# Reading a nanobody interface on an XRE family antidote protein

The target is a bacterial plasmid maintenance system antidote protein of the XRE family, possibly one domain of the full protein.

Target sequence: MFMRAVHPGQVLKDELGELGITPTEFSRQIEVPPNRVSQIIAGKRSITGDTALRFGHWFGTDPQFWLNLQAQFDLAQADKETGDTIRHLPTRASLPPQPEQPRIV

Starting nanobody: EVQLVESGGGLVQAGGSLRLSCAASGFTFSLQLMGWYRQAPGKQRVVVASIIGPRYTDYPDSVKGRFTISRDNAKNTVYLQMNSLKPEDTAVYYCAKPPNGNWNELHWGQGTQVTVSS

Folding the sequences together gives this model.
């Protein structure tokens, strides 16, 4: 639903800045290499399940929040890069209808 | 369980300002995705502001510079400050959040009417 591509690393950077904690200290507290946090903040590394769990635990929020941000960013980037091409591809609806199955729109 | 209640709408002359409020309950508010949407008569509901976490905001060009979304975690409330209002801003305004794991399904409030006279 959000229209702008937002890498979750930007959200993380802003949250850490608000709380006054450095990325290095944050990395230490969640027990990951500082490189992981710095790459996420720089937009060079995606958030995975393990990272989302560590962030969720530390921030006291649902880990799904971080995965949802990552998914939204990935779809927005893909749409920007290849969305017009993809929209011209055929869909399942271009196949002949099956006698007992609904069409997919 | 999830409840969103909009308020602050009304009638205002062009060039005026209104501040909408959305009181939220039934979920953890911090780091949530929240948005303001509007629906003009006969039109589709469209996004006019979104906020992620404490400070990351986004707006369509039609309202950028005039509308500001913000939130107050202590009050579990999201605001929409609307300045320099135009008659084309006349609509029912809704606040909304996506549920976890389903970006195509939103929880909506009841809406608040904003009418901008020329």

The site takes in the target's N-terminal loop (M1 to V6), a helix running from Q10 to L19, and a largely helical stretch from F59 to Q72. Residues are numbered sequentially along each chain, not by an antibody scheme.

Every structure and verdict here reflects how a computer model sees the interface, and none comes from an experiment. Each mutant is built on the current lead, the best design so far, and compared with it. We begin with the starting nanobody, which the model cannot place reliably on the target.

## The binding loops: CDR1, CDR2 and CDR3

What happens with T57->Y/G101->Q, which enlarges one residue in CDR2 and another in CDR3?

Prediction: The mutant comes out behind, so the starting design stays. Neither has a trustworthy position on the target, which leaves no contacts to explain the difference.

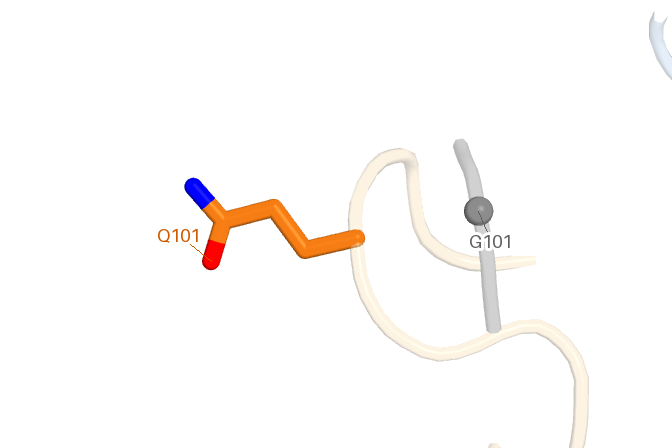
G101->Q, with the old binder laid onto the new pose; old side chains are gray, new ones orange and target residues blue, though none is near enough to draw here. Only one of the repeated predictions is pictured each time, with dashes for its possible hydrogen bonds; the text follows the consensus of the predictions, so the two can differ.

What about D58->M/L106->F, removing a charge from CDR2 and adding an aromatic ring to CDR3?

Prediction: The effect is negative, and the current lead is unchanged. The placement remains uncertain, so we cannot trace the loss to either side chain.

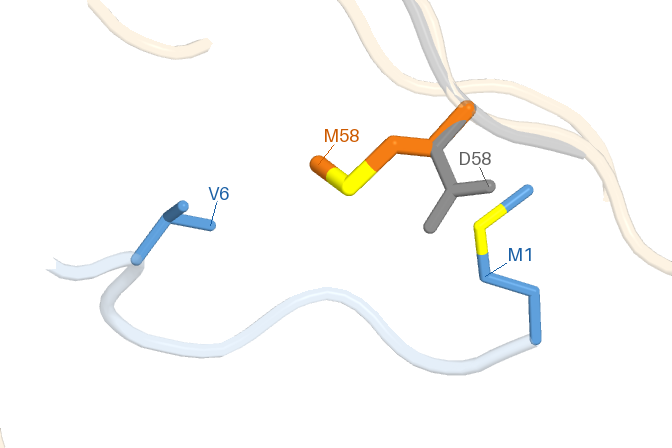
D58->M near target M1 and V6, with the old binder laid onto the new pose.

How does G53->D/Y56->V fare, with an acid and a small branched residue in CDR2?

Prediction: It is inferior by the score and is dropped. Once again the model settles on no dependable arrangement from which to read a cause.

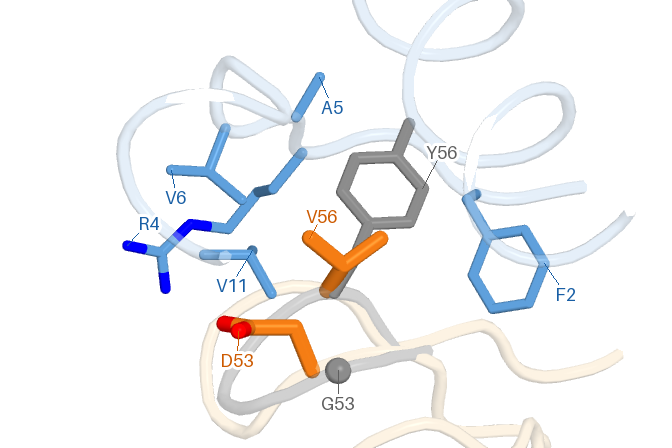
G53->D/Y56->V near target F2, R4, V6 and V11, with the old binder laid onto the new pose.

What follows from S30->R/G53->T, which puts a positive charge in CDR1 and a threonine in CDR2?

Prediction: This mutant comes out far ahead and becomes the current lead. The nanobody now takes a well-defined position, with its R30 forming a salt bridge to target E15 and its T53 just grazing the same residue. Arginine plausibly suits a target helix that carries the acids D14, E15 and E18, although the gain belongs to the pair of mutations.

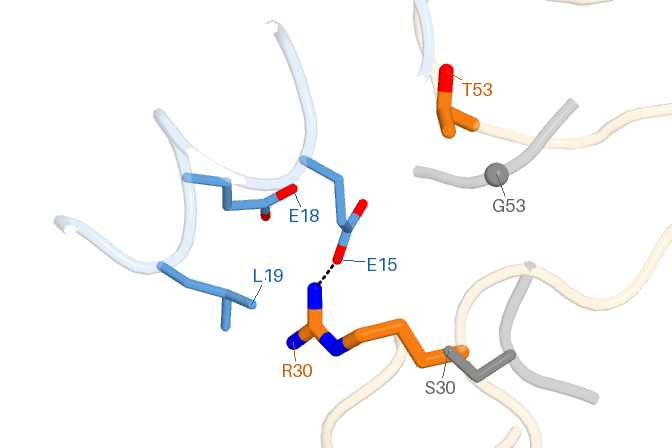
S30->R/G53->T beside target E15, E18 and L19.

## Along the target's first helix and N-terminus

Suppose CDR2 gains a ring at one position and gives one up at another: what does T53->Y/Y56->Q do?

Prediction: It is expected to be a much weaker binder, and we keep the current lead. Binder Y56 rests against target V6, Q10 and V11 and hydrogen bonds to D14, whereas the mutant has no reliable placement at all. Glutamine may cover the valines poorly, or tyrosine at 53 may crowd the helix.

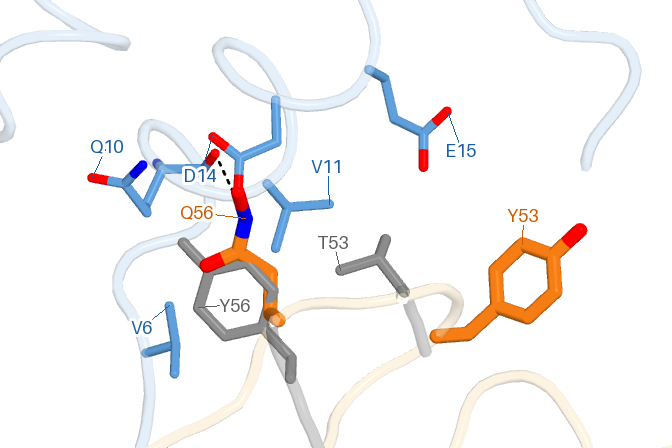
T53->Y/Y56->Q with target V6, Q10, V11, D14 and E15.

Where does Y56->L/N100->E land, changing CDR2 and CDR3 together?

Prediction: It is superior by the score, and both mutations carry forward. L56 keeps tyrosine's contacts with target Q10 and V11 but gives up V6 and the hydrogen bond to D14. Binder I52 and T53 now reach target V11, and binder S50 meets M3. E100, like the asparagine before it, lies against target D62, now bringing two negative charges together. The extra CDR2 packing may outweigh that repulsion.

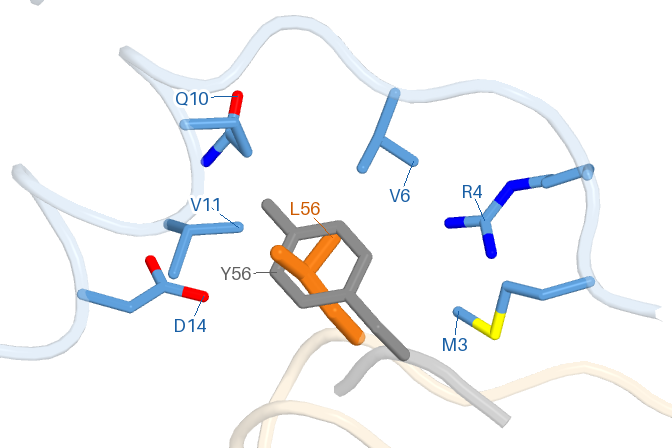
Y56->L among target M3, R4, V6, Q10, V11 and D14.

What do you expect from G35->D/S50->T, in CDR1 and CDR2 near the target's N-terminus?

Prediction: The effect is strongly negative, so neither is kept. Binder S50 hydrogen bonds to the backbone of target F2 and contacts M3, while T50 only leans on F2. D35 skims target M1 much as glycine does. Despite new contacts elsewhere in CDR2, binder L33 loses M1 and M3, and binder Y37 loses M1. The added bulk or charge probably disturbs the seating of the target's tail.

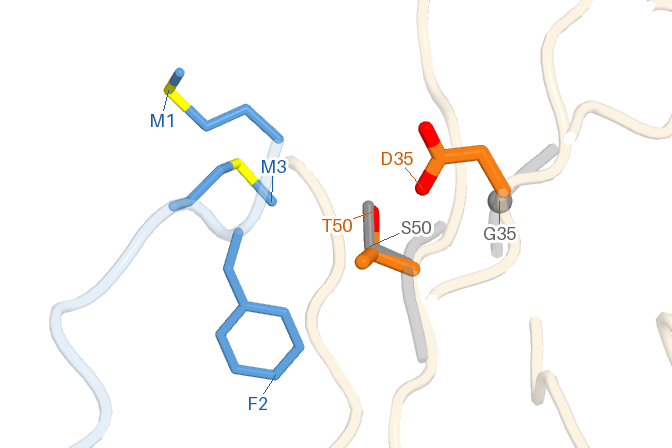
G35->D/S50->T beside target M1, F2 and M3.

## Around the target's aromatic patch and flanking helices

What does L31->I/W103->S do, reshaping a CDR1 side chain and shrinking one in CDR3?

Prediction: The result is about level, and the current lead stays. I31 retains leucine's contacts with target E15, F59, F65 and W66, missing only T61. Binder W103 lies across target F65, N68, L69 and Q72 and shares a backbone hydrogen bond with M1, while S103 makes no lasting contact. Binder T28 gains a hydrogen bond to the backbone of target G60, but the contacts do not fully explain why losing so much costs so little.

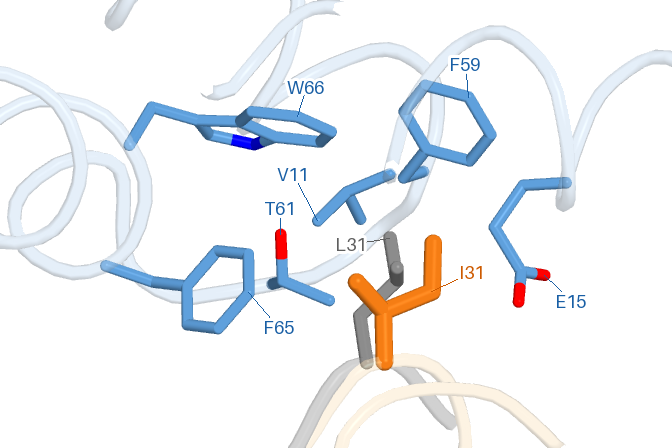
L31->I with target V11, E15, F59, T61, F65 and W66.

And L31->N/T53->R, with an amide in CDR1 and a long basic side chain in CDR2?

Prediction: The mutant falls far behind and is set aside. In the current lead, L31 sits against the target's aromatic patch of F59, F65 and W66, while T53 touches target V11 and hydrogen bonds to D14. The mutant cannot be placed with confidence. Asparagine is probably too polar for those rings, and arginine may be too large at 53 despite the acids nearby.

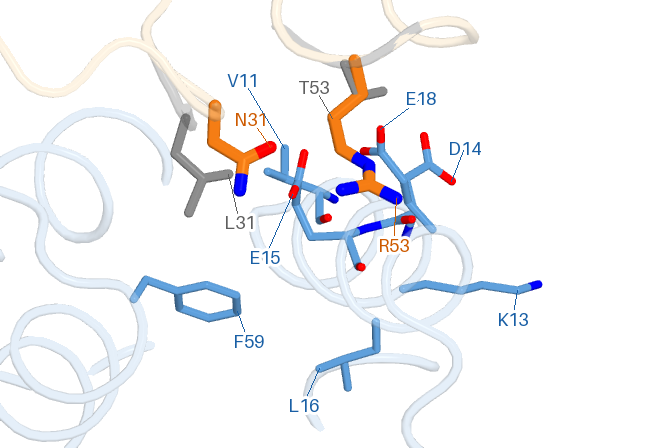
L31->N/T53->R laid onto the earlier design's pose, near target V11, D14, E15, E18 and F59.

How does M34->L/R55->K/P98->A turn out, with one mutation in each loop?

Prediction: It is expected to be a stronger binder and takes over as the current lead. K55 lies against target D14 as arginine does, keeping a positive charge by the acid. L34 and A98 brush target F2, where their predecessors meet M1. The backbone of binder E100 gains a hydrogen bond to target N68. Perhaps removing proline lets CDR3 adjust, but no single mutation can be credited.

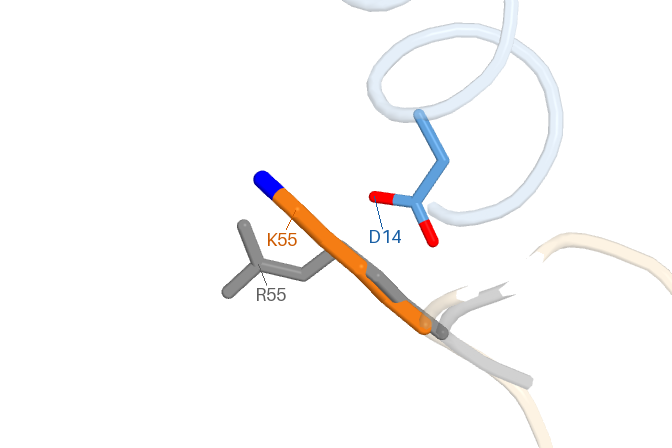
R55->K beside target D14.

What if we add two aromatic rings, with L31->F/D58->Y?

Prediction: This pair is inferior by the score and is not retained. F31 touches the same target residues as leucine. Y58 still lies along target M3 and R4, but lacks aspartate's salt bridge to R4 and its hydrogen bond to the R4 backbone. Those losses are a likely cause, although CDR3 also rearranges its contacts.

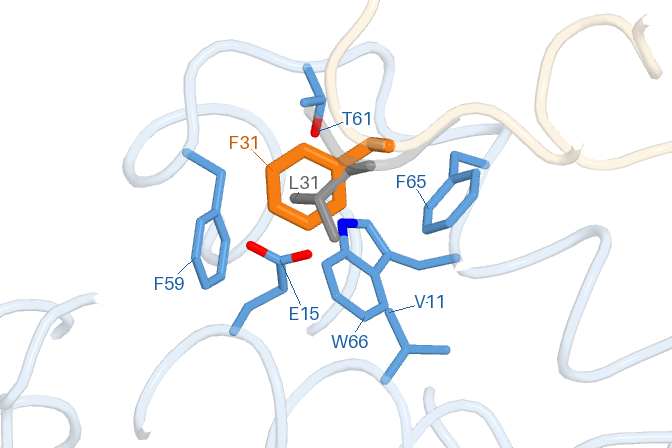
L31->F among target V11, E15, F59, T61, F65 and W66.

What comes of L56->V/E100->T, which shortens two side chains?

Prediction: The effect is positive, giving us a new current lead. V56 keeps target Q10 and V11 and trades D14 for the nonpolar M3 and V6. T100 retains the D62 contact and the backbone bond to N68, adds target F65, and removes the charge repulsion. Both look like better chemical matches. Nearby, the binder's backbone bond to target R4 passes from T57 to Y59, and the K55 backbone bonds to D14, though framework K64 now approaches the like-charged R4.

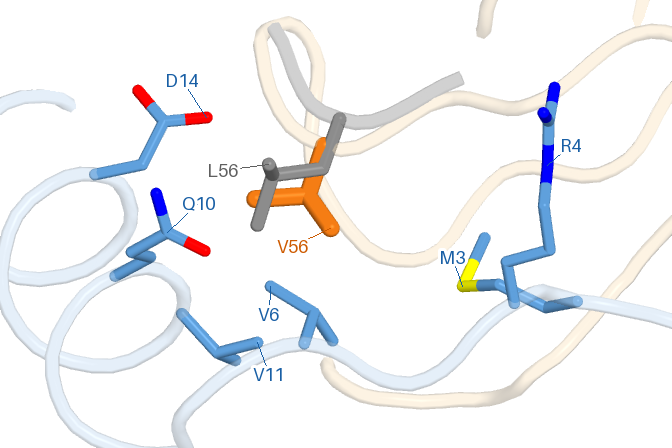
L56->V among target M3, R4, V6, Q10, V11 and D14.

## CDR2 and CDR3 across the site

How do three conservative mutations, D58->N/T100->S/W103->F, compare?

Prediction: Together they come out behind, so the current lead holds. S100 preserves threonine's contacts, and F103 keeps target N68, L69 and Q72 while adding F65. N58 hydrogen bonds to target R4 but cannot form the salt bridge, and it loses M3. Since asparagine is close to aspartate in shape, the missing charge is a reasonable suspect.

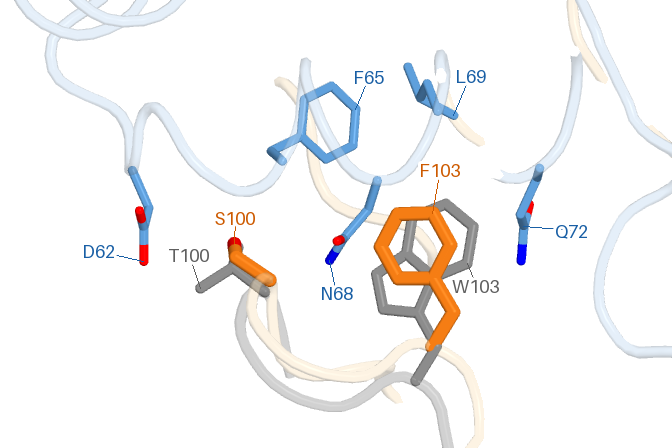
T100->S/W103->F with target D62, F65, N68, L69 and Q72.

What is the effect of S50->G/D58->Y, both in CDR2 facing the target's tail?

Prediction: A much weaker binder is expected, and the mutant is discarded. G50 loses serine's hydrogen bond to the backbone of target F2 and hardly reaches M3. Y58 contacts target M3 and R4 without aspartate's polar bonds, and binder Y59 loses its backbone bond to R4. The tail seems to lose two points of attachment at once.

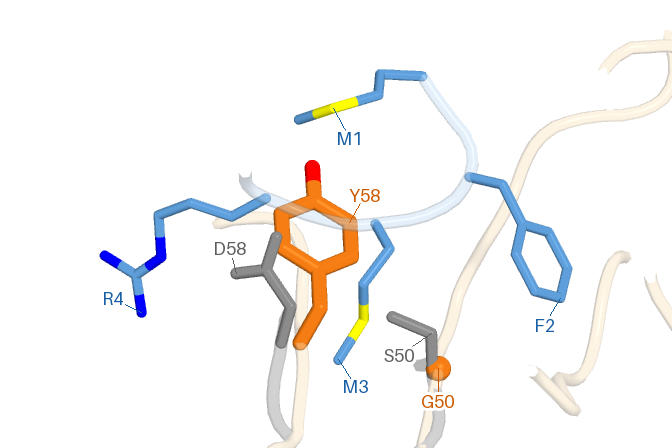
S50->G/D58->Y beside target M1, F2, M3 and R4.

How does the interface respond to more bulk in CDR2, through I51->Y/V56->I?

Prediction: The effect is negative, and we stay with the current lead. Position 51 makes only glancing contact before and after. I56 gains target F2 and D14 but loses M3, and the nanobody shifts. Binder L33 and I52 also leave M3 while gaining other partners, and S50 loses its bond to the F2 backbone. The new contacts apparently fail to repay those losses.

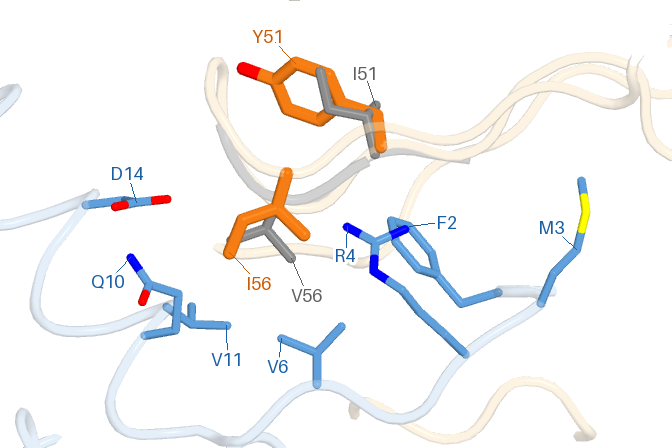
I51->Y/V56->I with target F2, M3, R4, V6, Q10, V11 and D14.

What about T28->S/D58->L, trimming CDR1 and making position 58 nonpolar?

Prediction: It is inferior by the score and goes no further. S28 gives up only a faint contact with target G60. L58 rests on target M3 and R4, but its side chain offers neither a salt bridge nor a hydrogen bond, and binder Y59 again loses its bond to R4. This suggests that packing alone is insufficient at 58.

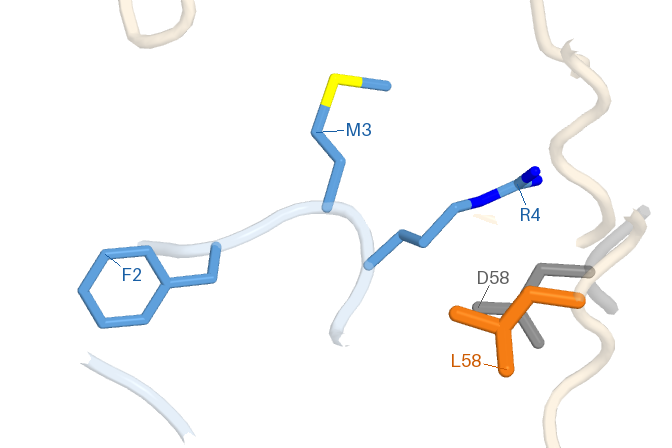
D58->L beside target F2, M3 and R4.

Where would you place K55->P/W103->F, with proline in CDR2 and a smaller ring in CDR3?

Prediction: It comes out far behind, leaving the current lead in place. P55 still touches target D14, but the backbone hydrogen bond is gone, consistent with proline having no amide hydrogen to donate. F103 keeps target N68 and gains a backbone bond to M1, while losing L69 and Q72. Either mutation could contribute, and new bonds from binder R30 and N73 to target E18 evidently do not compensate.

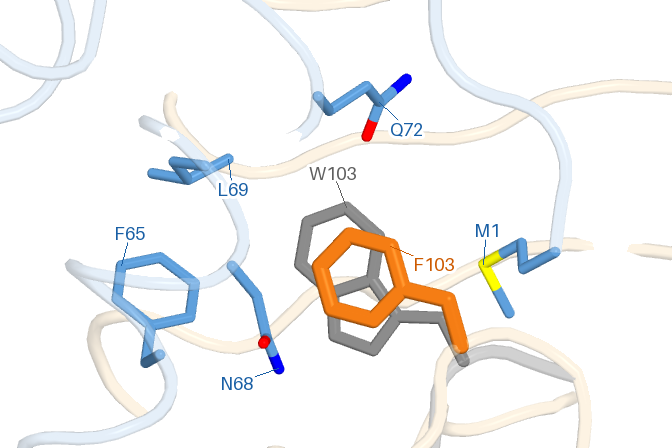
W103->F with target M1, F65, N68, L69 and Q72.

What does I52->L/Y59->M do to CDR2?

Prediction: It is expected to be a weaker binder and is not adopted. L52 keeps target M3 and F65 but loses V11, which suggests that the position of the side chain's branch matters. M59 only brushes target R4, without the backbone hydrogen bond made by Y59, and binder V56 loses M3.

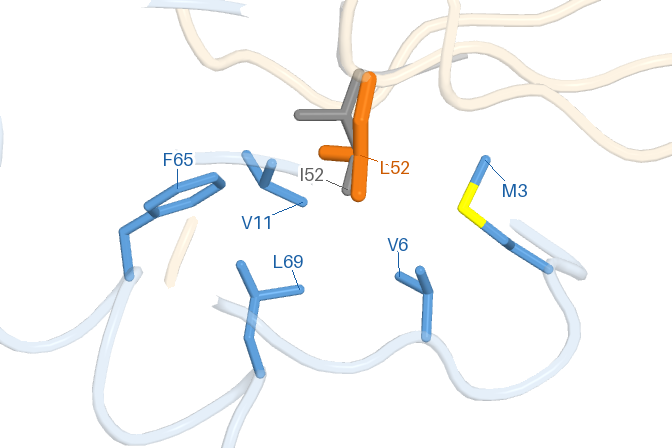
I52->L among target M3, V6, V11, F65 and L69.

## The whole interface

The best design overall is the L56->V/E100->T mutant, which comes out far ahead of the start in the prediction and has a confidently modelled interface. Relative to the start, it carries S30->R/M34->L/G53->T/R55->K/Y56->V/P98->A/N100->T.

Final nanobody: EVQLVESGGGLVQAGGSLRLSCAASGFTFRLQLLGWYRQAPGKQRVVVASIITPKVTDYPDSVKGRFTISRDNAKNTVYLQMNSLKPEDTAVYYCAKAPTGNWNELHWGQGTQVTVSS

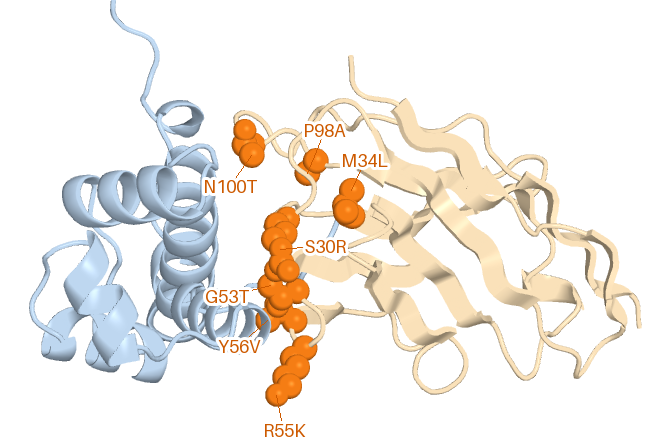
The final complex, with the target pale blue, the binder pale orange and side chains that differ from the start as orange spheres.

So what does this target want from a binder? Every mutant combines mutations, so preferences at single positions remain inferences.

At the target's N-terminal tail, the predictions favor polar anchors within nonpolar packing. Binder S50 bonds to the F2 backbone, D58 pairs with R4, and the Y59 backbone also holds R4, while binder L33, V47 and I52 cover F2 and M3. Every mutant that replaces S50 or D58 comes out behind.

Along the acidic helix, they favor arginine at binder position 30 for target E15, a compact threonine at 53 for D14, and a residue at 55 whose backbone can donate a hydrogen bond. The nonpolar surfaces suit aliphatic side chains, with binder L31 on the aromatic patch and I52 and V56 around target V11. In CDR3, a small neutral T100 suits the space by target D62 and F65. Binder W103 covers target N68, L69 and Q72, though one mutant does about as well with serine there.

The predictions argue against bulky residues at 53, polar amides at 31 or 56, proline at 55, and added bulk or charge at 35, 50 and 51 beside the target's tail.